# Side-chain replacements in a minibinder against a glyoxalase

Target, a glyoxalase from Alphaproteobacteria: MKFTRAGFILNPENYQECVYFYGNILGLEFMFKIDRKGEKLTTFDLGGVYLMIETGGIAQHGGKSMATCPTKLRFNVSDIQATCANLRRKGIQAKVIDHSWGTTAEFFDPDGNRCAL

Starting minibinder: SEILERLFRIWVLGESENPLQTTFAILRGLSVEELEELLAAVREQAAAQPEGSEEREAYEDLAEVLEGYIAMRKEQEAQDEFDALYGEGASQ

Predicted structure:
């Protein structure tokens, strides 16, 4: 099979807060938005793939587990410490984890979905 | 107020594992008018702190998040009002 484009669809309970998080806090490039009766979505460009935010999910305060959110959105950065400091100023506490192969930082979106640097 | 004290504990004292999620949970319960009153109070608290202090920076960070949240809520309410007017039949 041959695909012309691939993407992810996220279904948050807290739609507007998640749109704000991915667009304004993380600074993802806006693609398009549909907001009319019966249709509500916002789509961001992830560099050749898309992230589409729709409604209809269930949030978990304090964050979801691997069992309840088996996927993780990763956003690689050149300076993980500086990025974590910026996220902290926006109310996001990213948990830095040092591995033998590199450093990651884990955090959650407003629905509790798993994200990482 | 009680809300301002809760936000002080989250943002100035660092008393939350997920400050943004906890802040949004608090803000969801407020009207746009109440959110604007809260923003004014947060800015007043920031101005009362010494320049360059950690307390002032924390209140300024909260004010920026609150500004963005208010703008988001206003956009949503304007869209809902538009949908009610142009949604054929204009009924609930």
């Amino acid at each position: 099979m041959k695909f012309t484009r691939a993407g992810f669809i996220l279904n948050p309970e807290n739609y507007q807060e998640c749109v704000y998080f991915y667009g304004n806090i993380l600074g993802l490039e806006f693609m398009f938005k549909i907001d009319r009766k019966g249709e509500k979505l916002t789509t961001f460009d992830l560099g050749g793939v898309y992230l589409m935010i729709e409604t209809g999910g269930i949030a978990q305060h304090g964050g979801k587990s691997m069992a309840t959110c088996p996927t993780k959105l990763r956003f690689n950065v050149s300076d993980i410490q500086a990025t974590c400091a910026n996220l902290r100023r926006k109310g996001i506490q990213a948990k830095v984890i040092d591995h033998s192969w590199g450093t990651t930082a884990e955090f959650f979106d407003p629905d509790g979905n798993r994200c990482a640097l | 107020s009680e809300i301002l004290e809760r936000l002080f504990r989250i943002w100035v004292l660092g008393e939350s594992e997920n400050p943004l999620q906890t802040t949004f949970a608090i803000l969801r319960g407020l009207s746009v008018e109440e959110l604007e009153e809260l923003l004014a109070a947060v800015r007043e608290q920031a101005a009362a702190q010494p320049e360059g202090s950690e307390e002032r920076e924390a209140y300024e960070d909260l004010a920026e998040v609150l500004e963005g949240y208010i703008a988001m809520r206003k956009e949503q309410e304007a869209q809902d009002e538009f949908d009610a007017l142009y949604g054929e039949g204009a009924s609930q």

All structures and effects on binding described here come from computation, not measurement.

## Helices 2 and 4 around target Glu17

In round 1, F24H/M72W is predicted to be strongly detrimental to binding relative to the reference, which is the starting design until a variant outperforms it. Binder Phe24, in helix 2, lies against target Glu17, Tyr20 and Pro110, and binder Met72, in helix 4, against target Gln16 and Glu17. The variant has no reliable placement, perhaps because histidine is too polar for its patch or tryptophan too bulky.

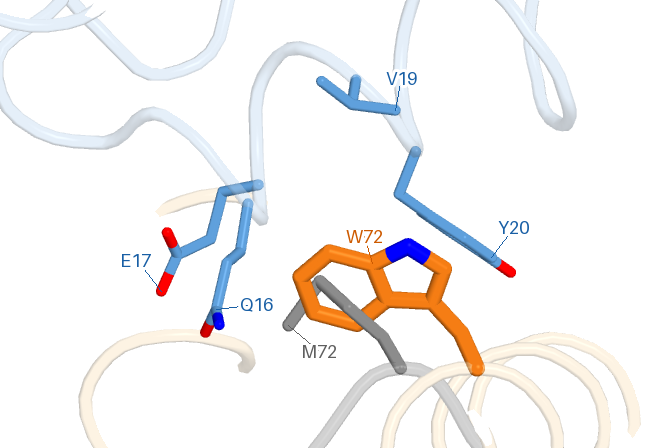
M72W is shown with the old side chain gray, the new one orange, and target Gln16, Glu17, Val19 and Tyr20 blue. Throughout, dashed lines are the polar contacts of just the one model drawn; the text counts only contacts that most of the models share.

In round 2, the R28P/Y69H variant greatly reduces predicted binding. Binder Arg28 originally hydrogen-bonds to target Asn14 and forms a salt bridge with target Glu17, which binder Tyr69 also touches. The variant's pose is uncertain, but proline removes the charge and may distort helix 2.

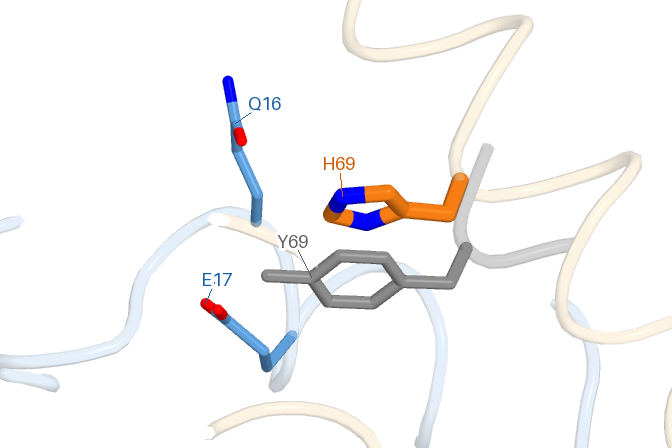
Y69H is shown beside target Gln16 and Glu17.

Should E17Q/N18W/F24K/Q79V be made, as in round 3, recognition of the target is expected to deteriorate sharply. Binder loop residues Glu17 and Asn18 only graze the target, whereas binder Gln79 hydrogen-bonds to the backbone of target Asp35. No dependable pose emerges, and loss of the binder's Phe24 ring is one of several possible causes.

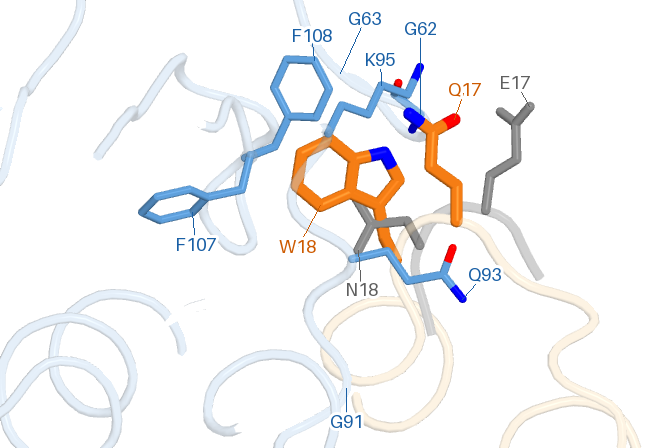
N18W and E17Q are overlaid on the reference pose near target Gly62, Gly91, Gln93 and Phe108.

In round 4, E57L/M72F pushes predicted binding downward. Binder position 57 makes no lasting contact in either form, while Phe72 trades target Glu17 for Val19 and Tyr20. Binder Tyr69 also leaves target Glu17 for Tyr20, and binder Asp61 loses its salt bridge to target Arg89, suggesting that helix 4 sits differently.

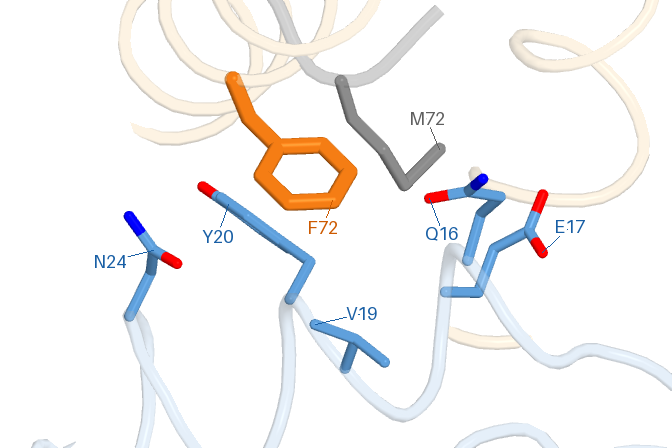
M72F is shown among target Gln16, Glu17, Val19, Tyr20 and Asn24.

E17D/P19A/L20K/Y69R, in round 5, is expected to be highly detrimental to binding. In the reference, binder Pro19 and Leu20 cover the target loop from Gly91 to Gln93, with a main-chain hydrogen bond between Leu20 and target Gly91. The variant cannot be placed with confidence, and burying a charge in place of leucine may contribute.

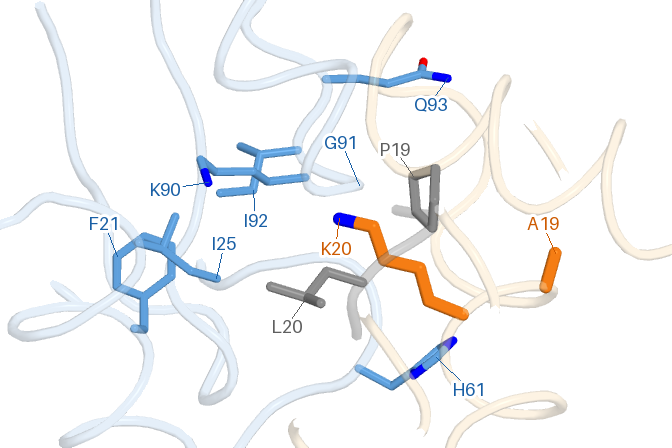
L20K and P19A are overlaid on the reference pose near target Phe21, Ile25, Gly91, Ile92 and Gln93.

What M72N/Q76S does to predicted binding in round 6 is reduce it. Binder Ser76 still touches target Gln16, but Asn72 exchanges methionine's packing for a hydrogen bond to that residue's backbone. The bond seemingly does not compensate for the shorter side chains.

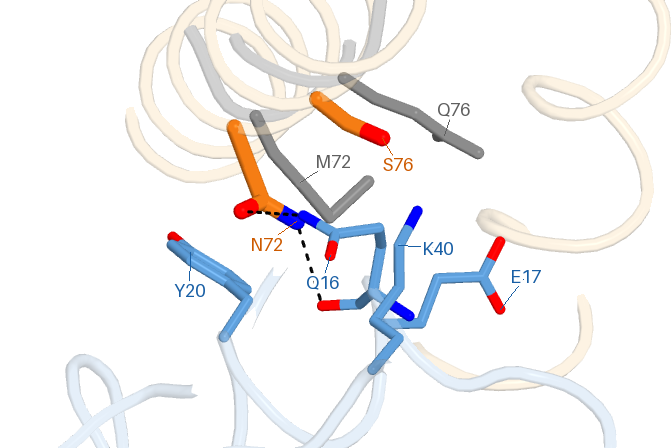
M72N and Q76S are shown with target Gln16, Glu17, Tyr20 and Lys40.

## The target surface from Arg89 to Gln93 and its surroundings

Should F24Y/D61H be made, as in round 7, recognition is predicted to continue about unaltered. Binder Tyr24 retains target Glu17 and Pro110 but not Tyr20, and binder His61 touches target Arg89 without the salt bridge. New hydrogen bonds from binder Asn18 to the target backbone may offset these losses. Neither replacement is kept.

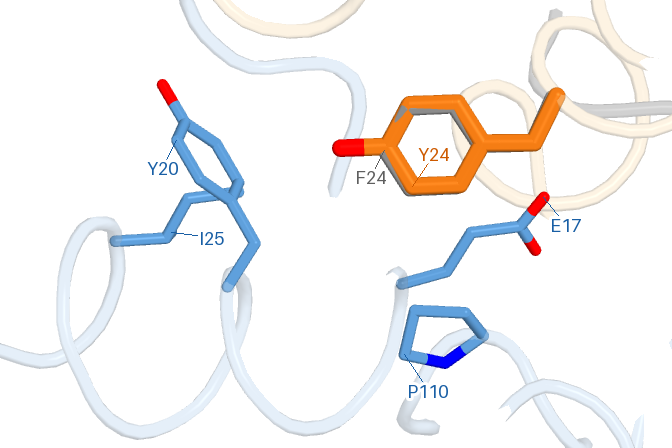
F24Y is shown with target Glu17, Tyr20, Ile25 and Pro110.

In round 8, S16A/E64D moves predicted binding essentially nowhere, and the reference stands. Binder position 16 gives up only a glancing contact with target Gln93, and binder position 64 has no steady partner before or after.

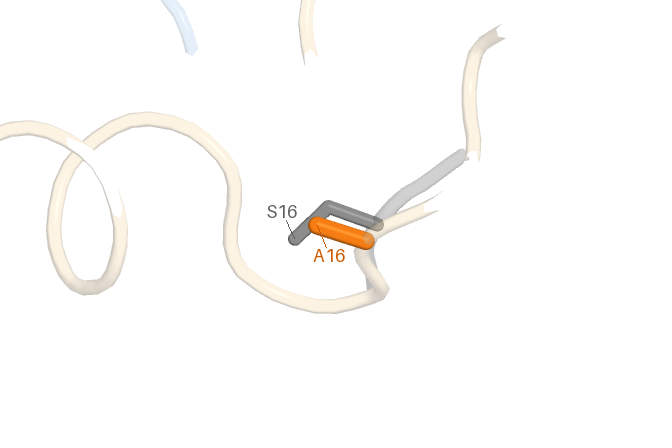
S16A is shown with no target residue near enough to draw.

W11F/P19A, in round 9, is predicted to be very detrimental to binding. Binder Phe11 still meets target Lys90 and Gly91, while binder Ala19 keeps Gly91 and swaps packing on target Gln93 for a backbone hydrogen bond. Binder Leu20 shifts its packing from target Gly91 to Phe21 and Ile25. Smaller side chains may cover the loop less fully, although the contacts hardly explain so large a drop.

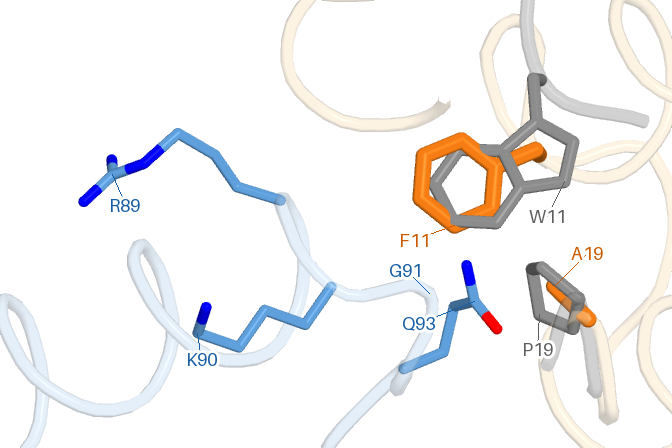
W11F and P19A are shown with target Arg89, Lys90, Gly91 and Gln93.

## The flanks at target Asp35 and Gly62

In round 10, the Y69A/M72E/Q76N/Q79E variant reduces modelled binding severely. It has no trustworthy pose, but it removes the binder's Tyr69 ring and puts carboxylates at positions that faced target Glu17 and Asp35. Lost packing and charge repulsion are both plausible.

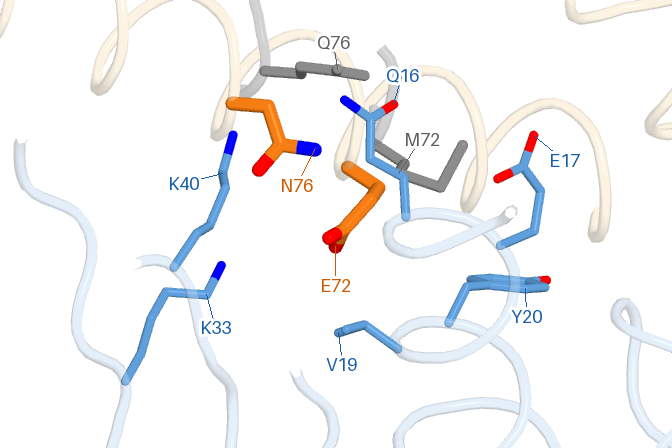
M72E and Q76N are shown near target Gln16, Glu17, Tyr20, Lys33 and Lys40.

Should N18H/D83R be made, as in round 11, recognition is expected to improve, and this variant becomes the reference. Where binder Asn18 only brushed the surface, His18 hydrogen-bonds to the backbone of target Gly62 and rests against Phe108. Binder Asp83 sat near the like-charged target Asp35, whereas Arg83 forms a salt bridge with it and touches target Arg36, albeit close to the positive Lys40. Either replacement could account for the gain.

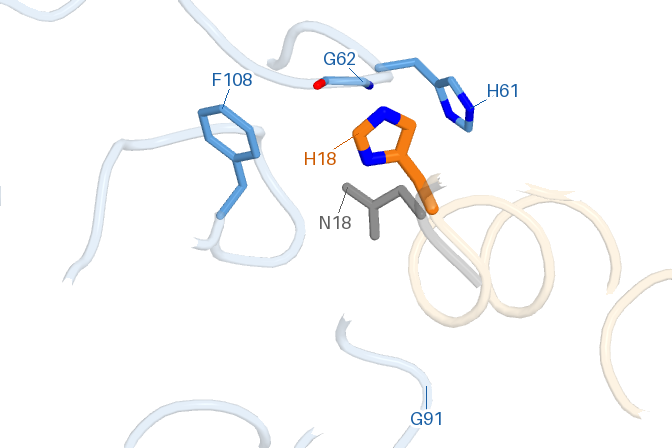
N18H is shown with target His61, Gly62, Gly91 and Phe108.

In round 12, F8R/T22D/L35M/E88D pushes predicted binding upward, and all four replacements join the reference. Binder Asp22 turns a marginal contact with target His61 into a hydrogen bond. Binder Asp88 settles against target Arg36 and Lys37, a basic patch that its predecessor only skirted, and binder Tyr69 gains a hydrogen bond to target Glu17. Binder positions 8 and 35 make no persistent contact in either form.

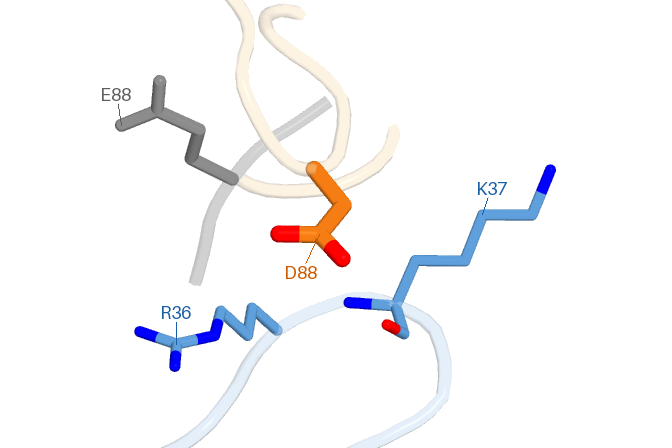
E88D is shown beside target Arg36 and Lys37.

## The helical face and its periphery

E64Y/G68V/Y69V/M72Y, in round 13, is expected to be markedly detrimental to binding relative to the updated reference. Binder Tyr64 remains marginal, Val68 and Tyr72 lean on target Tyr20, and Tyr72 hydrogen-bonds to target Asn24. However, binder positions 69 and 72 both lose target Glu17, and packing on target Gln16 disappears, which probably outweighs the additions.

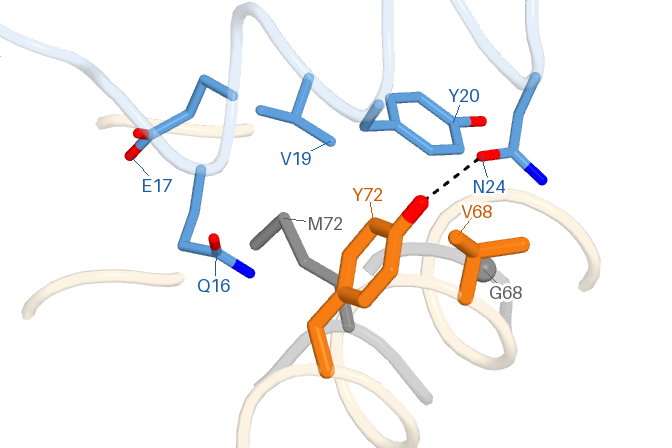
M72Y and G68V are shown with target Gln16, Glu17, Val19, Tyr20 and Asn24.

What R28L/D61A/E64H/Q79I does to computed binding in round 14 is reduce it greatly. Binder Leu28 cannot reproduce arginine's bonds to target Asn14 and Glu17, and binder Ala61 scarcely reaches target Arg89. Binder His64 stays peripheral, and Ile79 still touches target Asp35. Losing the arginine is a likely cause, though it is not tested alone.

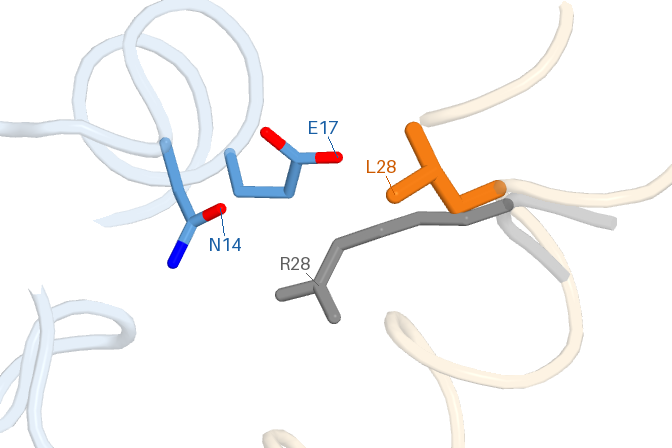
R28L is shown beside target Asn14 and Glu17.

Should D22T/D88E be made, as in round 15, recognition is predicted to remain much the same, so the reference is retained. These reversions remove the hydrogen bond to target His61 and the packing on target Arg36 and Lys37. Those contacts therefore seem dispensable, and the gain in round 12 may owe something to F8R/L35M, for reasons the contacts do not reveal.

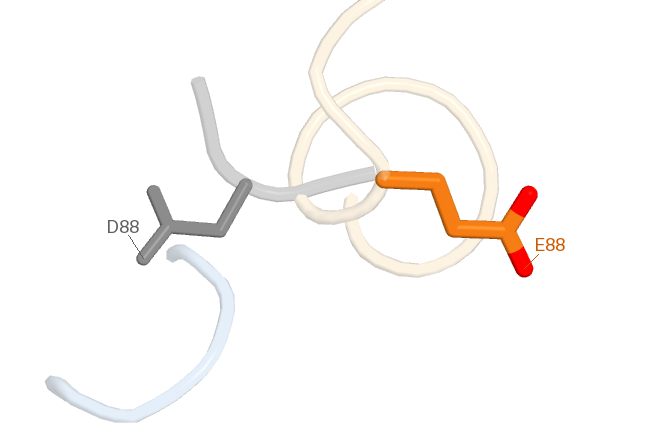
D88E is shown with the old binder overlaid on the new pose and no target residue within drawing range.

In round 16, A41S/G89E basically leaves predicted binding where it is and is not adopted. Neither binder position, in helix 3 and the terminal loop respectively, engages the target steadily. Binder Asp88 loses target Arg36 at no evident cost.

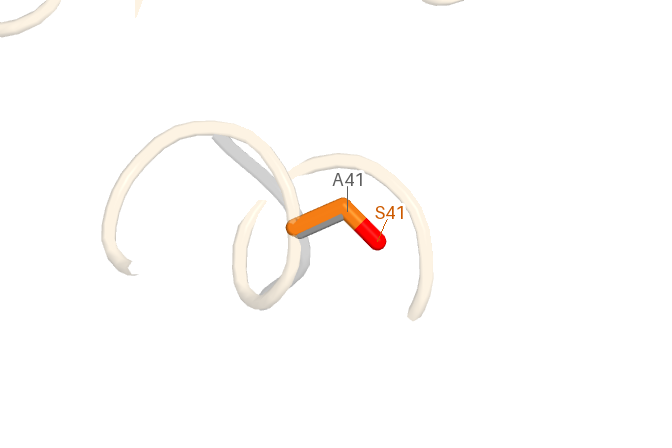
A41S is shown with no target residue close enough to appear.

## The whole interface

The best design is that of round 12, which carries F8R/N18H/T22D/L35M/D83R/E88D and is predicted to bind far better than the start, with a confidently modelled interface.

Final minibinder: SEILERLRRIWVLGESEHPLQDTFAILRGLSVEEMEELLAAVREQAAAQPEGSEEREAYEDLAEVLEGYIAMRKEQEAQDEFRALYGDGASQ

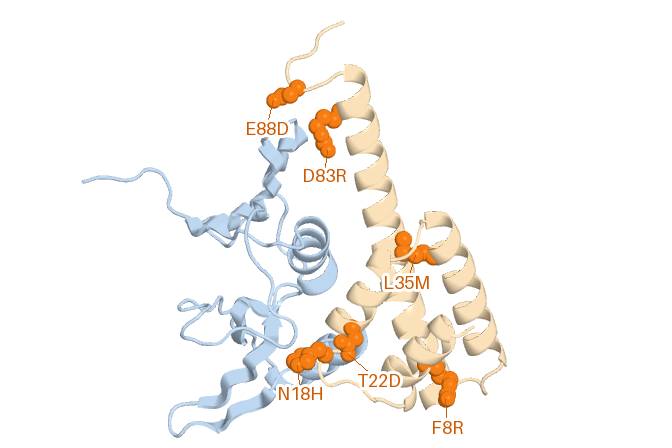
The final complex is shown with the target pale blue, the binder pale orange, and side chains that differ from the start as orange spheres.

The predictions favor a binder that surrounds target Glu17 with a positive Arg28, an aromatic ring at position 24 (phenylalanine or tyrosine), a hydrogen-bonding Tyr69 and a flexible, nonpolar Met72. They also favor hydrophobic cover of target Lys90 to Gln93 by binder Trp11, Pro19 and Leu20. On the flanks, the preferred combination is binder His18 against target Gly62 and binder Arg83 opposite target Asp35, while binder positions 16, 22, 41, 88 and 89 appear tolerant of the replacements tried.

Because every round combines replacements, these assignments remain inferences. On that footing, the predictions argue against acids facing target Glu17 or Asp35, charged or strongly polar residues at binder positions 20 and 24, smaller side chains at 11, 19, 28 and 69, and aromatic or short polar substitutes for Met72.